# Minibinder variants against a bacterial PLD-like domain-containing protein

Target sequence: MEPEVILAQLRALFERAPDFNEYTPTSRDHMTWLGQGHALISRWNRLEASSFQIASDFLPMDSIRDQNVAKIFGVIQRAISDLELTVPNATKTVFGAGEVYDVFRALNRVVASAEMSIFIIDPYLDDSVFNHYLNSRKPGVRVRLLLTKNADQLKPAAEKYIAQYGDFIEIKKTKAVHDRVIFIDGYVCWVLGQSLKDAAKAKPTYLAPLSPDVIPAKLEEYEKIWGDANVI

Starting binder and first template: MLKKTNPVDIKEGDTLNAYADIDGVYYALLGDIVLFVAIDDDGMLNAYQDPDIDDDFAKEVLEEGGLKYVKTFKASQVILYEKVR

Predicted complex (target, then binder):
């Protein structure tokens, strides 16, 4: 795994950390988060992964939980700081506020990489997706768009786009969407820090590949949501 | 998951040497055996052996881990666990 990918995923992990005041030994959310953290740290530094695992294994002990939580976050922060010193700008997955062109180029490379299908989940997707990104796709690539908001803004552009390109584009609306992800060909998944329309305009963002071992479960989740969603 | 167990490999008179890195105490030696550890609020050494660790990894931890000796624990100061998978 490339260092810039590890860095982006560690930053995303840190942002979504569960509240360890709510920790229990059987908490599925905590166990999932810890497993993801261990996997990422293992790809950065094997000895630090051992330290992470030891602190994690002792979390059920109430009397020393706070110190072990601090060790876990300490390892994550060291990994982020170390990778920030080594990640070159030429392979960019983290984007500062105002780096709109760099994000635009990265997203177009992701869209252009598709051979068969693109499935975009973005709660705040708008018609900019047609003008900025979908033109980069290879001919015949099927597109599915799943969103929560902005359906009224998106629909006129979508109808015109579908009329020109036929049944290659499907668009659905649901309230069940919480992630910003792009599935490529059903087995590659990219995670976004912001909706495509807002990327890097006012705040820093990221675009990073999701680990292959979690992609099938994530895709299954969104295929169920897609099945229940409403056509716009 | 750690389950408390009876110590089968620790005898009266055995000692465990505990080692720390920058984040605190993580390792102890019982002779040549590397144990993963944490010191609790009562000062007891809580220890387990990871079934996936081998002698080569244990040697790597000791030689490359940047560890500092902290304290020697008597057998009576150690609580053993088995890591269950």
């Amino acid at each position: 795994m490339e260092p810039e990918v590890i860095l982006a995923q560690l930053r995303a992990l840190f942002e979504r950390a569960p509240d360890f005041n709510e920790y229990t030994p059987t908490s599925r959310d905590h166990m999932t988060w810890l497993g993801q953290g261990h996997a990422l740290i293992s790809r950065w530094n094997r000895l630090e992964a051992s330290s992470f695992q030891i602190a994690s294994d002792f979390l059920p002990m109430d009397s020393i939980r706070d110190q072990n939580v601090a060790k876990i976050f300490g390892v994550i922060q060291r990994a982020i700081s170390d990778l920030e010193l080594t990640v070159p700008n030429a392979t960019k997955t983290v984007f500062g506020a105002g780096e709109v062109y760099d994000v635009f180029r990265a997203l177009n490379r992701v869209v252009a990489s598709a051979e068969m299908s693109i499935f975009i989940i973005d709660p705040y997707l708008d018609d900019s997706v047609f003008n900025h990104y979908l033109n980069s796709r290879k001919p015949g690539v099927r597109v599915r768009l799943l969103l929560t908001k902005n359906a009224d803004q998106l629909k006129p552009a979508a109808e015109k786009y579908i009329a020109q390109y036929g049944d290659f584009i499907e668009i659905k609306k649901t309230k069940a969407v919480h992630d910003r992800v792009i599935f490529i060909d059903g087995y590659v998944c990219w995670v976004l820090g912001q909706s495509l329309k807002d990327a890097a305009k006012a705040k820093p963002t990221y675009l990073a590949p999701l680990s292959p071992d979690v992609i099938p479960a994530k895709l299954e989740e969104y295929e169920k949501i897609w099945g229940d969603a409403n056509v716009i | 998951m750690l389950k408390k167990t009876n110590p089968v490999d620790i005898k009266e008179g055995d000692t465990l040497n505990a080692y720390a890195d920058i984040d605190g105490v993580y390792y102890a030696l019982l002779g040549d055996i590397v144990l993963f550890v944490a010191i609790d609020d009562d000062g007891m050494l809580n220890a387990y052996q990871d079934p996936d660790i081998d002698d080569d990894f244990a040697k790597e931890v000791l030689e490359e881990g940047g560890l500092k000796y902290v304290k020697t624990f008597k057998a009576s100061q150690v609580i053993l666990y088995e890591k269950v998978r």

All structures and binding changes here are computed predictions, not measurements.

## 1. D21->L

Q: Binder D21, on strand 2, just grazes target S51. Is D21->L worth making?

A: Probably not; binding is predicted to fall sharply, and the variant cannot be placed reliably on the target. Leucine may suit this spot poorly because its side chain cannot hydrogen-bond with serine.

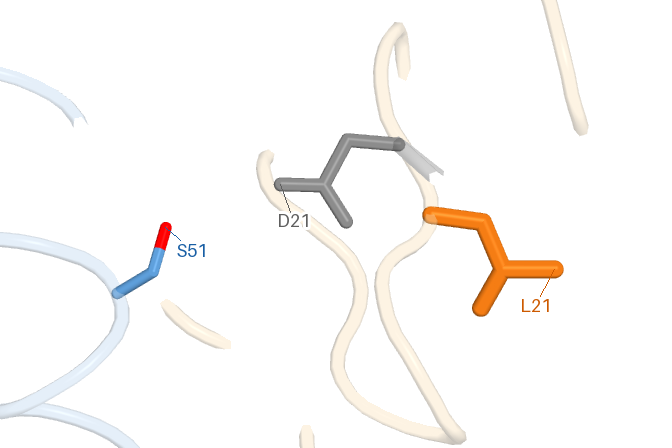
D21->L near target S51, overlaid on the template's pose, with the old side chain gray, the new one orange and target residues blue. Each close-up shows one of several predicted models, with close polar atoms joined by dashes; the text goes by what most predictions agree on, which may be fewer bonds.

## 2. Y48->R and F57->H

Q: Binder Y48, on strand 5, hydrogen-bonds to target D57 and rests against D57 and F58. Binder F57, on helix 1, lies against target R46, L47 and S50. Would skipping Y48->R with F57->H mean missing a better predicted binder?

A: No, skip it; predicted binding declines steeply. No dependable complex emerges. Losing aromatic packing at two sites may be responsible, but the changes cannot be judged separately.

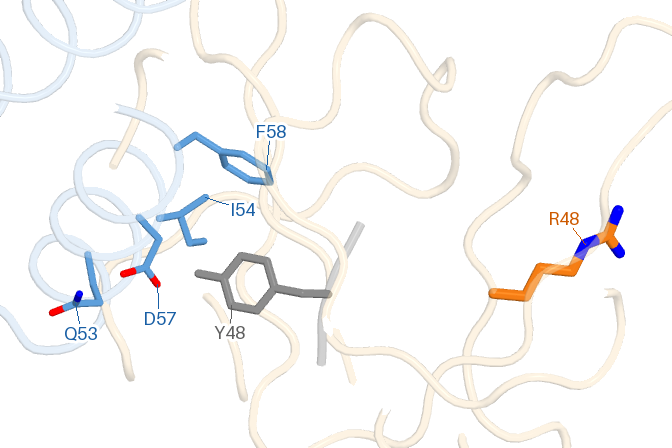
Y48->R overlaid on the template's pose, with target Q53, I54, D57 and F58.

## 3. F36->V

Q: Binder F36, on strand 4, leans on target I54. Does F36->V weaken or strengthen predicted binding?

A: It weakens it greatly, leaving the binder's position uncertain. Valine is still hydrophobic, and the contacts do not establish why it fares so poorly in this template.

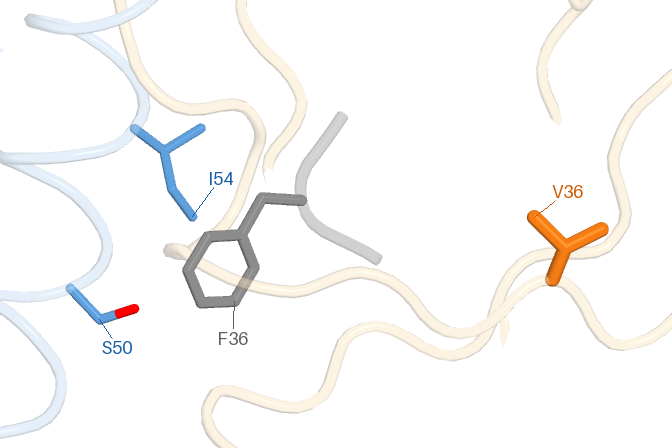
F36->V overlaid on the template's pose, with target S50 and I54.

## 4. Y48->Q and V61->I

Q: Binder Y48 engages target D57 and F58, while binder V61, on helix 1, meets target L47. True or false: Y48->Q with V61->I is expected to outperform the template.

A: False; it is predicted to bind far less well, with no reliable bound arrangement. Glutamine can hydrogen-bond but lacks tyrosine's ring, a plausible cost, though neither change is tested alone.

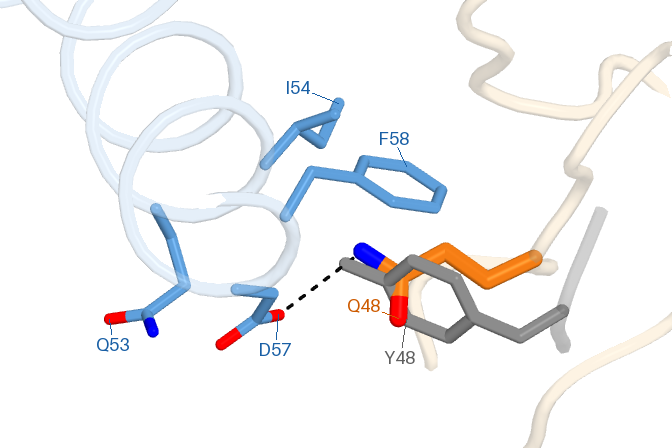
Y48->Q with target Q53, I54, D57 and F58.

## 5. D23->N

Q: Binder loop residue D23 forms a salt bridge with target R78 and touches K71, but sits near the target's negatively charged E48. Is D23->N a predicted gain-of-affinity change?

A: Yes, computed affinity improves, and this variant becomes the template. N23 hydrogen-bonds to target E48, S51 and R78 and fits against S51 and V75. The backbone of binder G24 gains a hydrogen bond to target K71, and binder V25 now meets target S51. The neutral amide probably relieves repulsion from E48 while both donating and accepting hydrogen bonds.

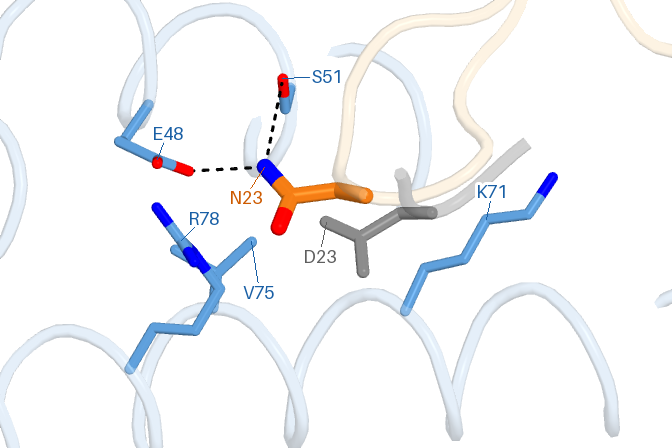
D23->N with target E48, S51, K71, V75 and R78.

## 6. K83->L

Q: Binder K83, on strand 7, lies against target D57 and forms a salt bridge with it. Is K83->L worth a try?

A: Probably not; binding is expected to fall. L83 only brushes D57, and the lost charge pairing is the likely cause.

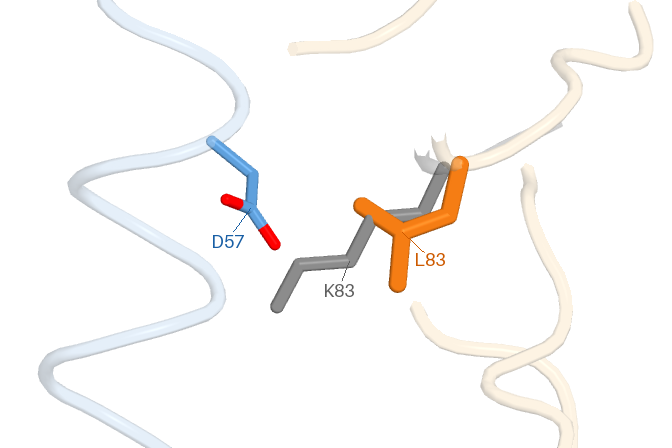
K83->L beside target D57, with the old binder overlaid on the new pose.

## 7. V25->Q and Y48->S

Q: Binder V25, on strand 3, nestles against target S51, I54 and K71, while binder Y48 contacts target D57 and F58. Would dropping V25->Q with Y48->S forfeit a predicted gain?

A: No, drop it; modelled binding is much weaker. The variant finds no convincing placement. Glutamine brings a polar group toward hydrophobic I54, and serine lacks tyrosine's reach, so either change could contribute.

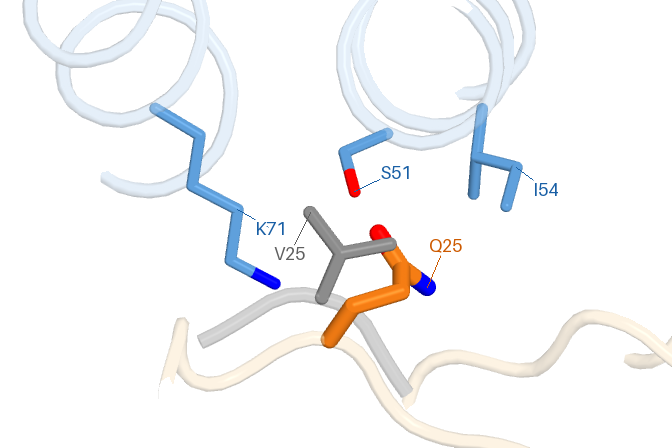
V25->Q with target S51, I54 and K71.

## 8. V37->A

Q: Binder V37, on strand 4, makes only glancing contact with target I54 and F58. Is V37->A predicted to weaken or strengthen binding?

A: It strengthens predicted binding greatly and joins the template. A37 touches the same residues just as lightly, so the contacts do not explain the gain. A smaller side chain might let the binder's sheet settle differently.

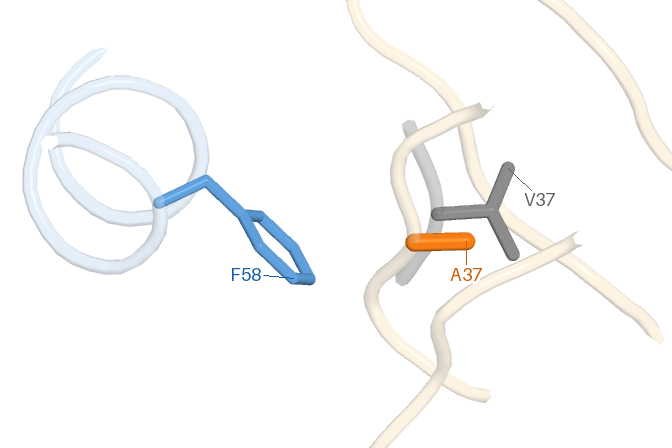
V37->A near target F58.

## 9. F36->A and V61->I

Q: Binder F36 rests on target I54, and binder V61 now only skims target L47. True or false: F36->A with V61->I is expected to beat the template.

A: True; predicted binding improves, and both changes carry forward. A36 still contacts I54, while I61 sits more fully against L47. Isoleucine's extra carbon may improve hydrophobic packing, but neither change can take sole credit. Position 36 evidently needs no ring here, so valine's earlier result may reflect its branched shape or the different surrounding sequence.

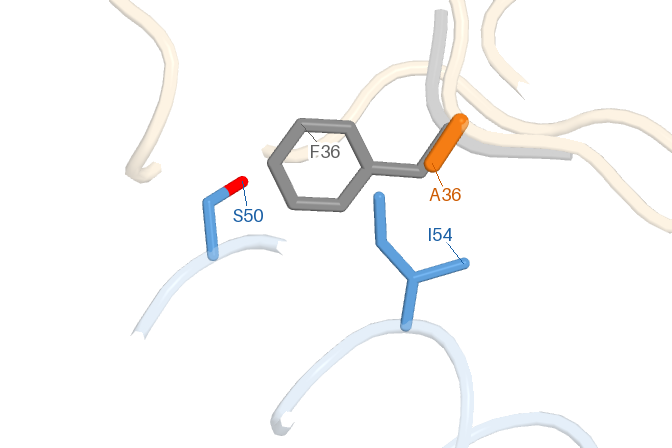
F36->A with target S50 and I54.

## 10. A38->I

Q: Binder A38, on strand 4, sits against target F58. Does A38->I bring a computed gain in affinity?

A: No, it lowers predicted affinity. I38 keeps the F58 contact and reaches target I64, while binder N23 and Y81 gain packing against target S51 and F58, respectively. However, binder V25 loses target K71, and binder D41 loses target S63. The extra bulk may shift the binder into a poorer fit.

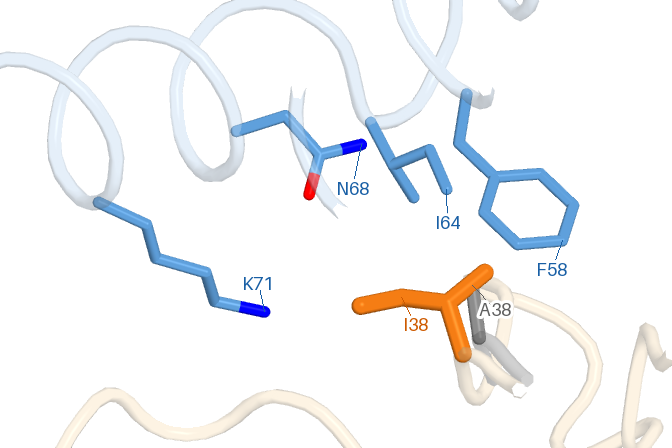
A38->I with target F58, I64, N68 and K71.

## 11. E60->L

Q: Binder E60, on helix 1, is only marginally in contact with target R46 and L47. Is E60->L worthwhile?

A: Not for binding; little change is expected, and the template keeps E60. L60 settles against L47, but this added hydrophobic contact seems to bring no net benefit.

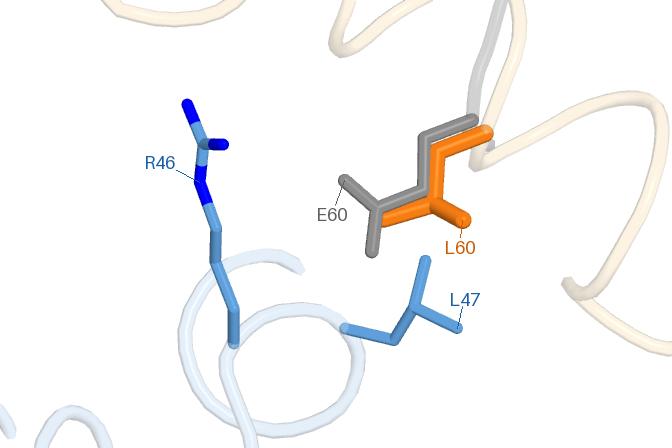
E60->L with target R46 and L47.

## 12. D40->T and N46->V

Q: Binder D40, on strand 4, brushes target M61 and I64. Binder N46, on strand 5, lies against target F58 and M61. Would leaving out D40->T with N46->V mean missing a predicted improvement?

A: No, modelled binding is about the same, and neither change is kept. T40 grazes I64, V46 retains both of asparagine's partners, and binder K83 gains packing against target D57. Similarly sized side chains may simply fill the same space.

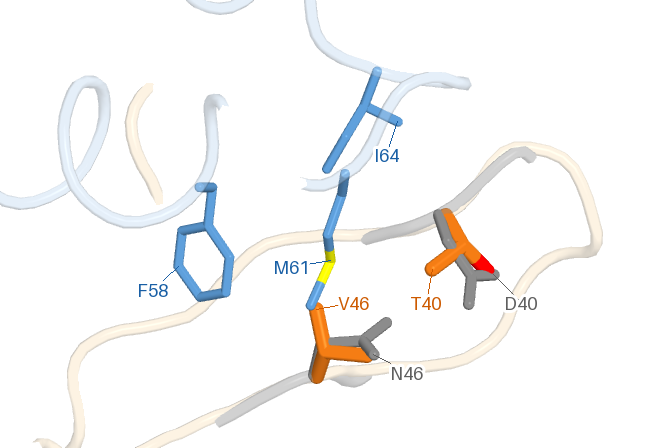
N46->V and D40->T with target F58, M61 and I64.

## 13. L2->K

Q: Binder L2, on strand 1, rests against target D57 and F58. Does L2->K weaken or strengthen computed binding?

A: Neither; the prediction holds about steady, and L2 stays. K2 makes no lasting target contact despite the nearby acid, suggesting that leucine's packing is dispensable.

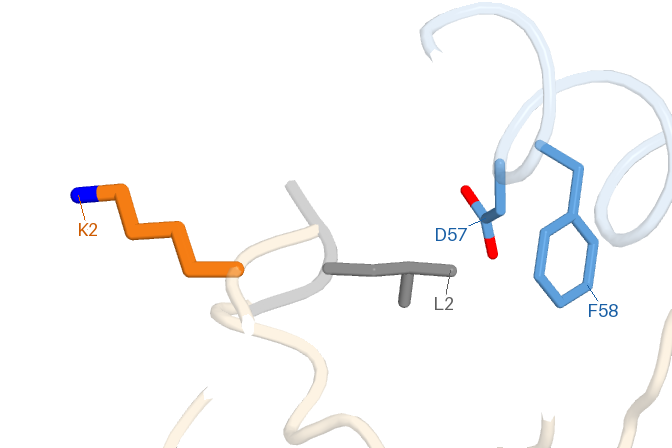
L2->K with target D57 and F58.

## 14. N23->Y and Y26->S

Q: Binder N23 hydrogen-bonds to target E48, S51 and R78 and contacts V75. Binder Y26, on strand 3, lightly touches target I54 and K71. True or false: N23->Y with Y26->S is expected to outperform the template.

A: False; predicted binding is far weaker, with no trustworthy bound structure. A bulky tyrosine probably cannot reproduce asparagine's hydrogen bonds, although removing the Y26 ring may also matter.

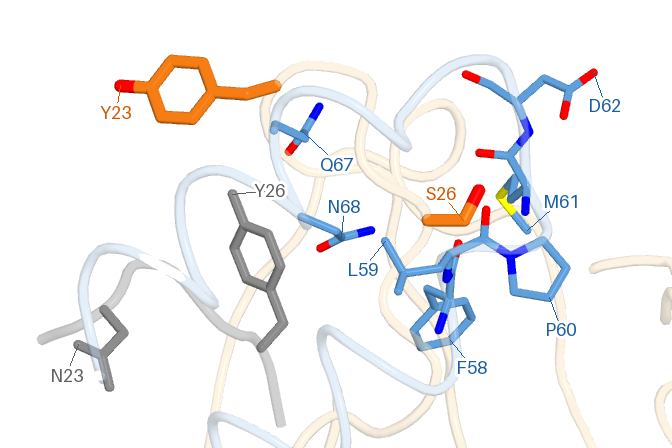
N23->Y and Y26->S overlaid on the template's pose, with target F58 through D62, Q67 and N68.

## 15. E64->D

Q: Binder E64, on helix 1, scarcely reaches target L47. Is E64->D predicted to raise affinity?

A: No, computed affinity is essentially unchanged, so E64 stays. D64 keeps the charge and the faint L47 contact, which probably explains the tie.

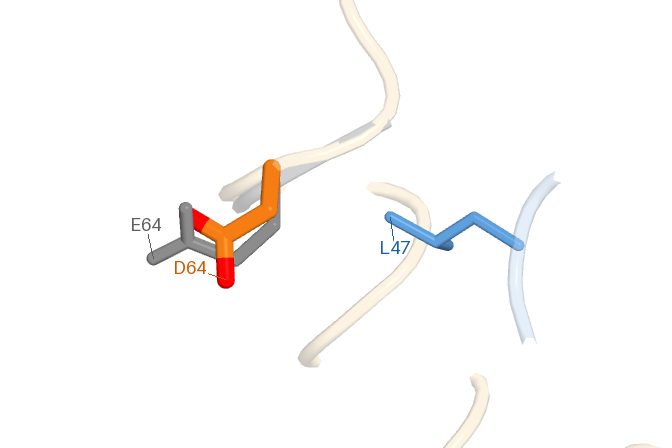
E64->D near target L47.

## What this target wants from a binder

The best design is variant 9, carrying D23->N, F36->A, V37->A and V61->I. It is predicted to bind far better than the start, with a confidently modelled interface.

Final sequence: MLKKTNPVDIKEGDTLNAYADINGVYYALLGDIVLAAAIDDDGMLNAYQDPDIDDDFAKEILEEGGLKYVKTFKASQVILYEKVR

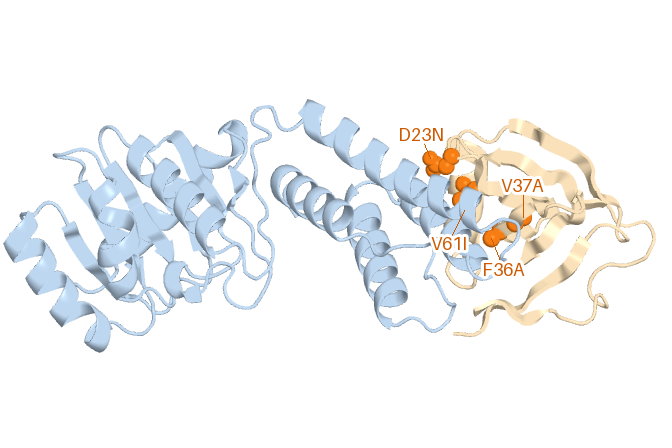
The final complex, with the target pale blue, the binder pale orange and side chains that differ from the start as orange spheres.

The predictions favor a compact, neutral hydrogen-bonding side chain at binder position 23, facing target E48, S51 and R78. Nearby, they favor keeping binder D21, which hydrogen-bonds to target S51 in the final model. Target D57 is well served by the positive charge of binder K83 and by binder Y48, which also covers target F58. Every variant replacing Y48 fares far worse, though each carries a second change.

Along the target's hydrophobic patch, the favored design has alanines at binder positions 36 to 38, near target I54 and F58. Binder V25 and Y27 also meet target I54, and binder F57 and I61 cover target L47. Of these, only A37 and A38 are supported by single-change comparisons.

The predictions argue against an acid at binder position 23 and probably a large ring there, leucine at 21 or 83, isoleucine at 38 and, at least in the starting design, valine at 36. The changes tried at 2, 40, 46, 60 and 64 make little predicted difference.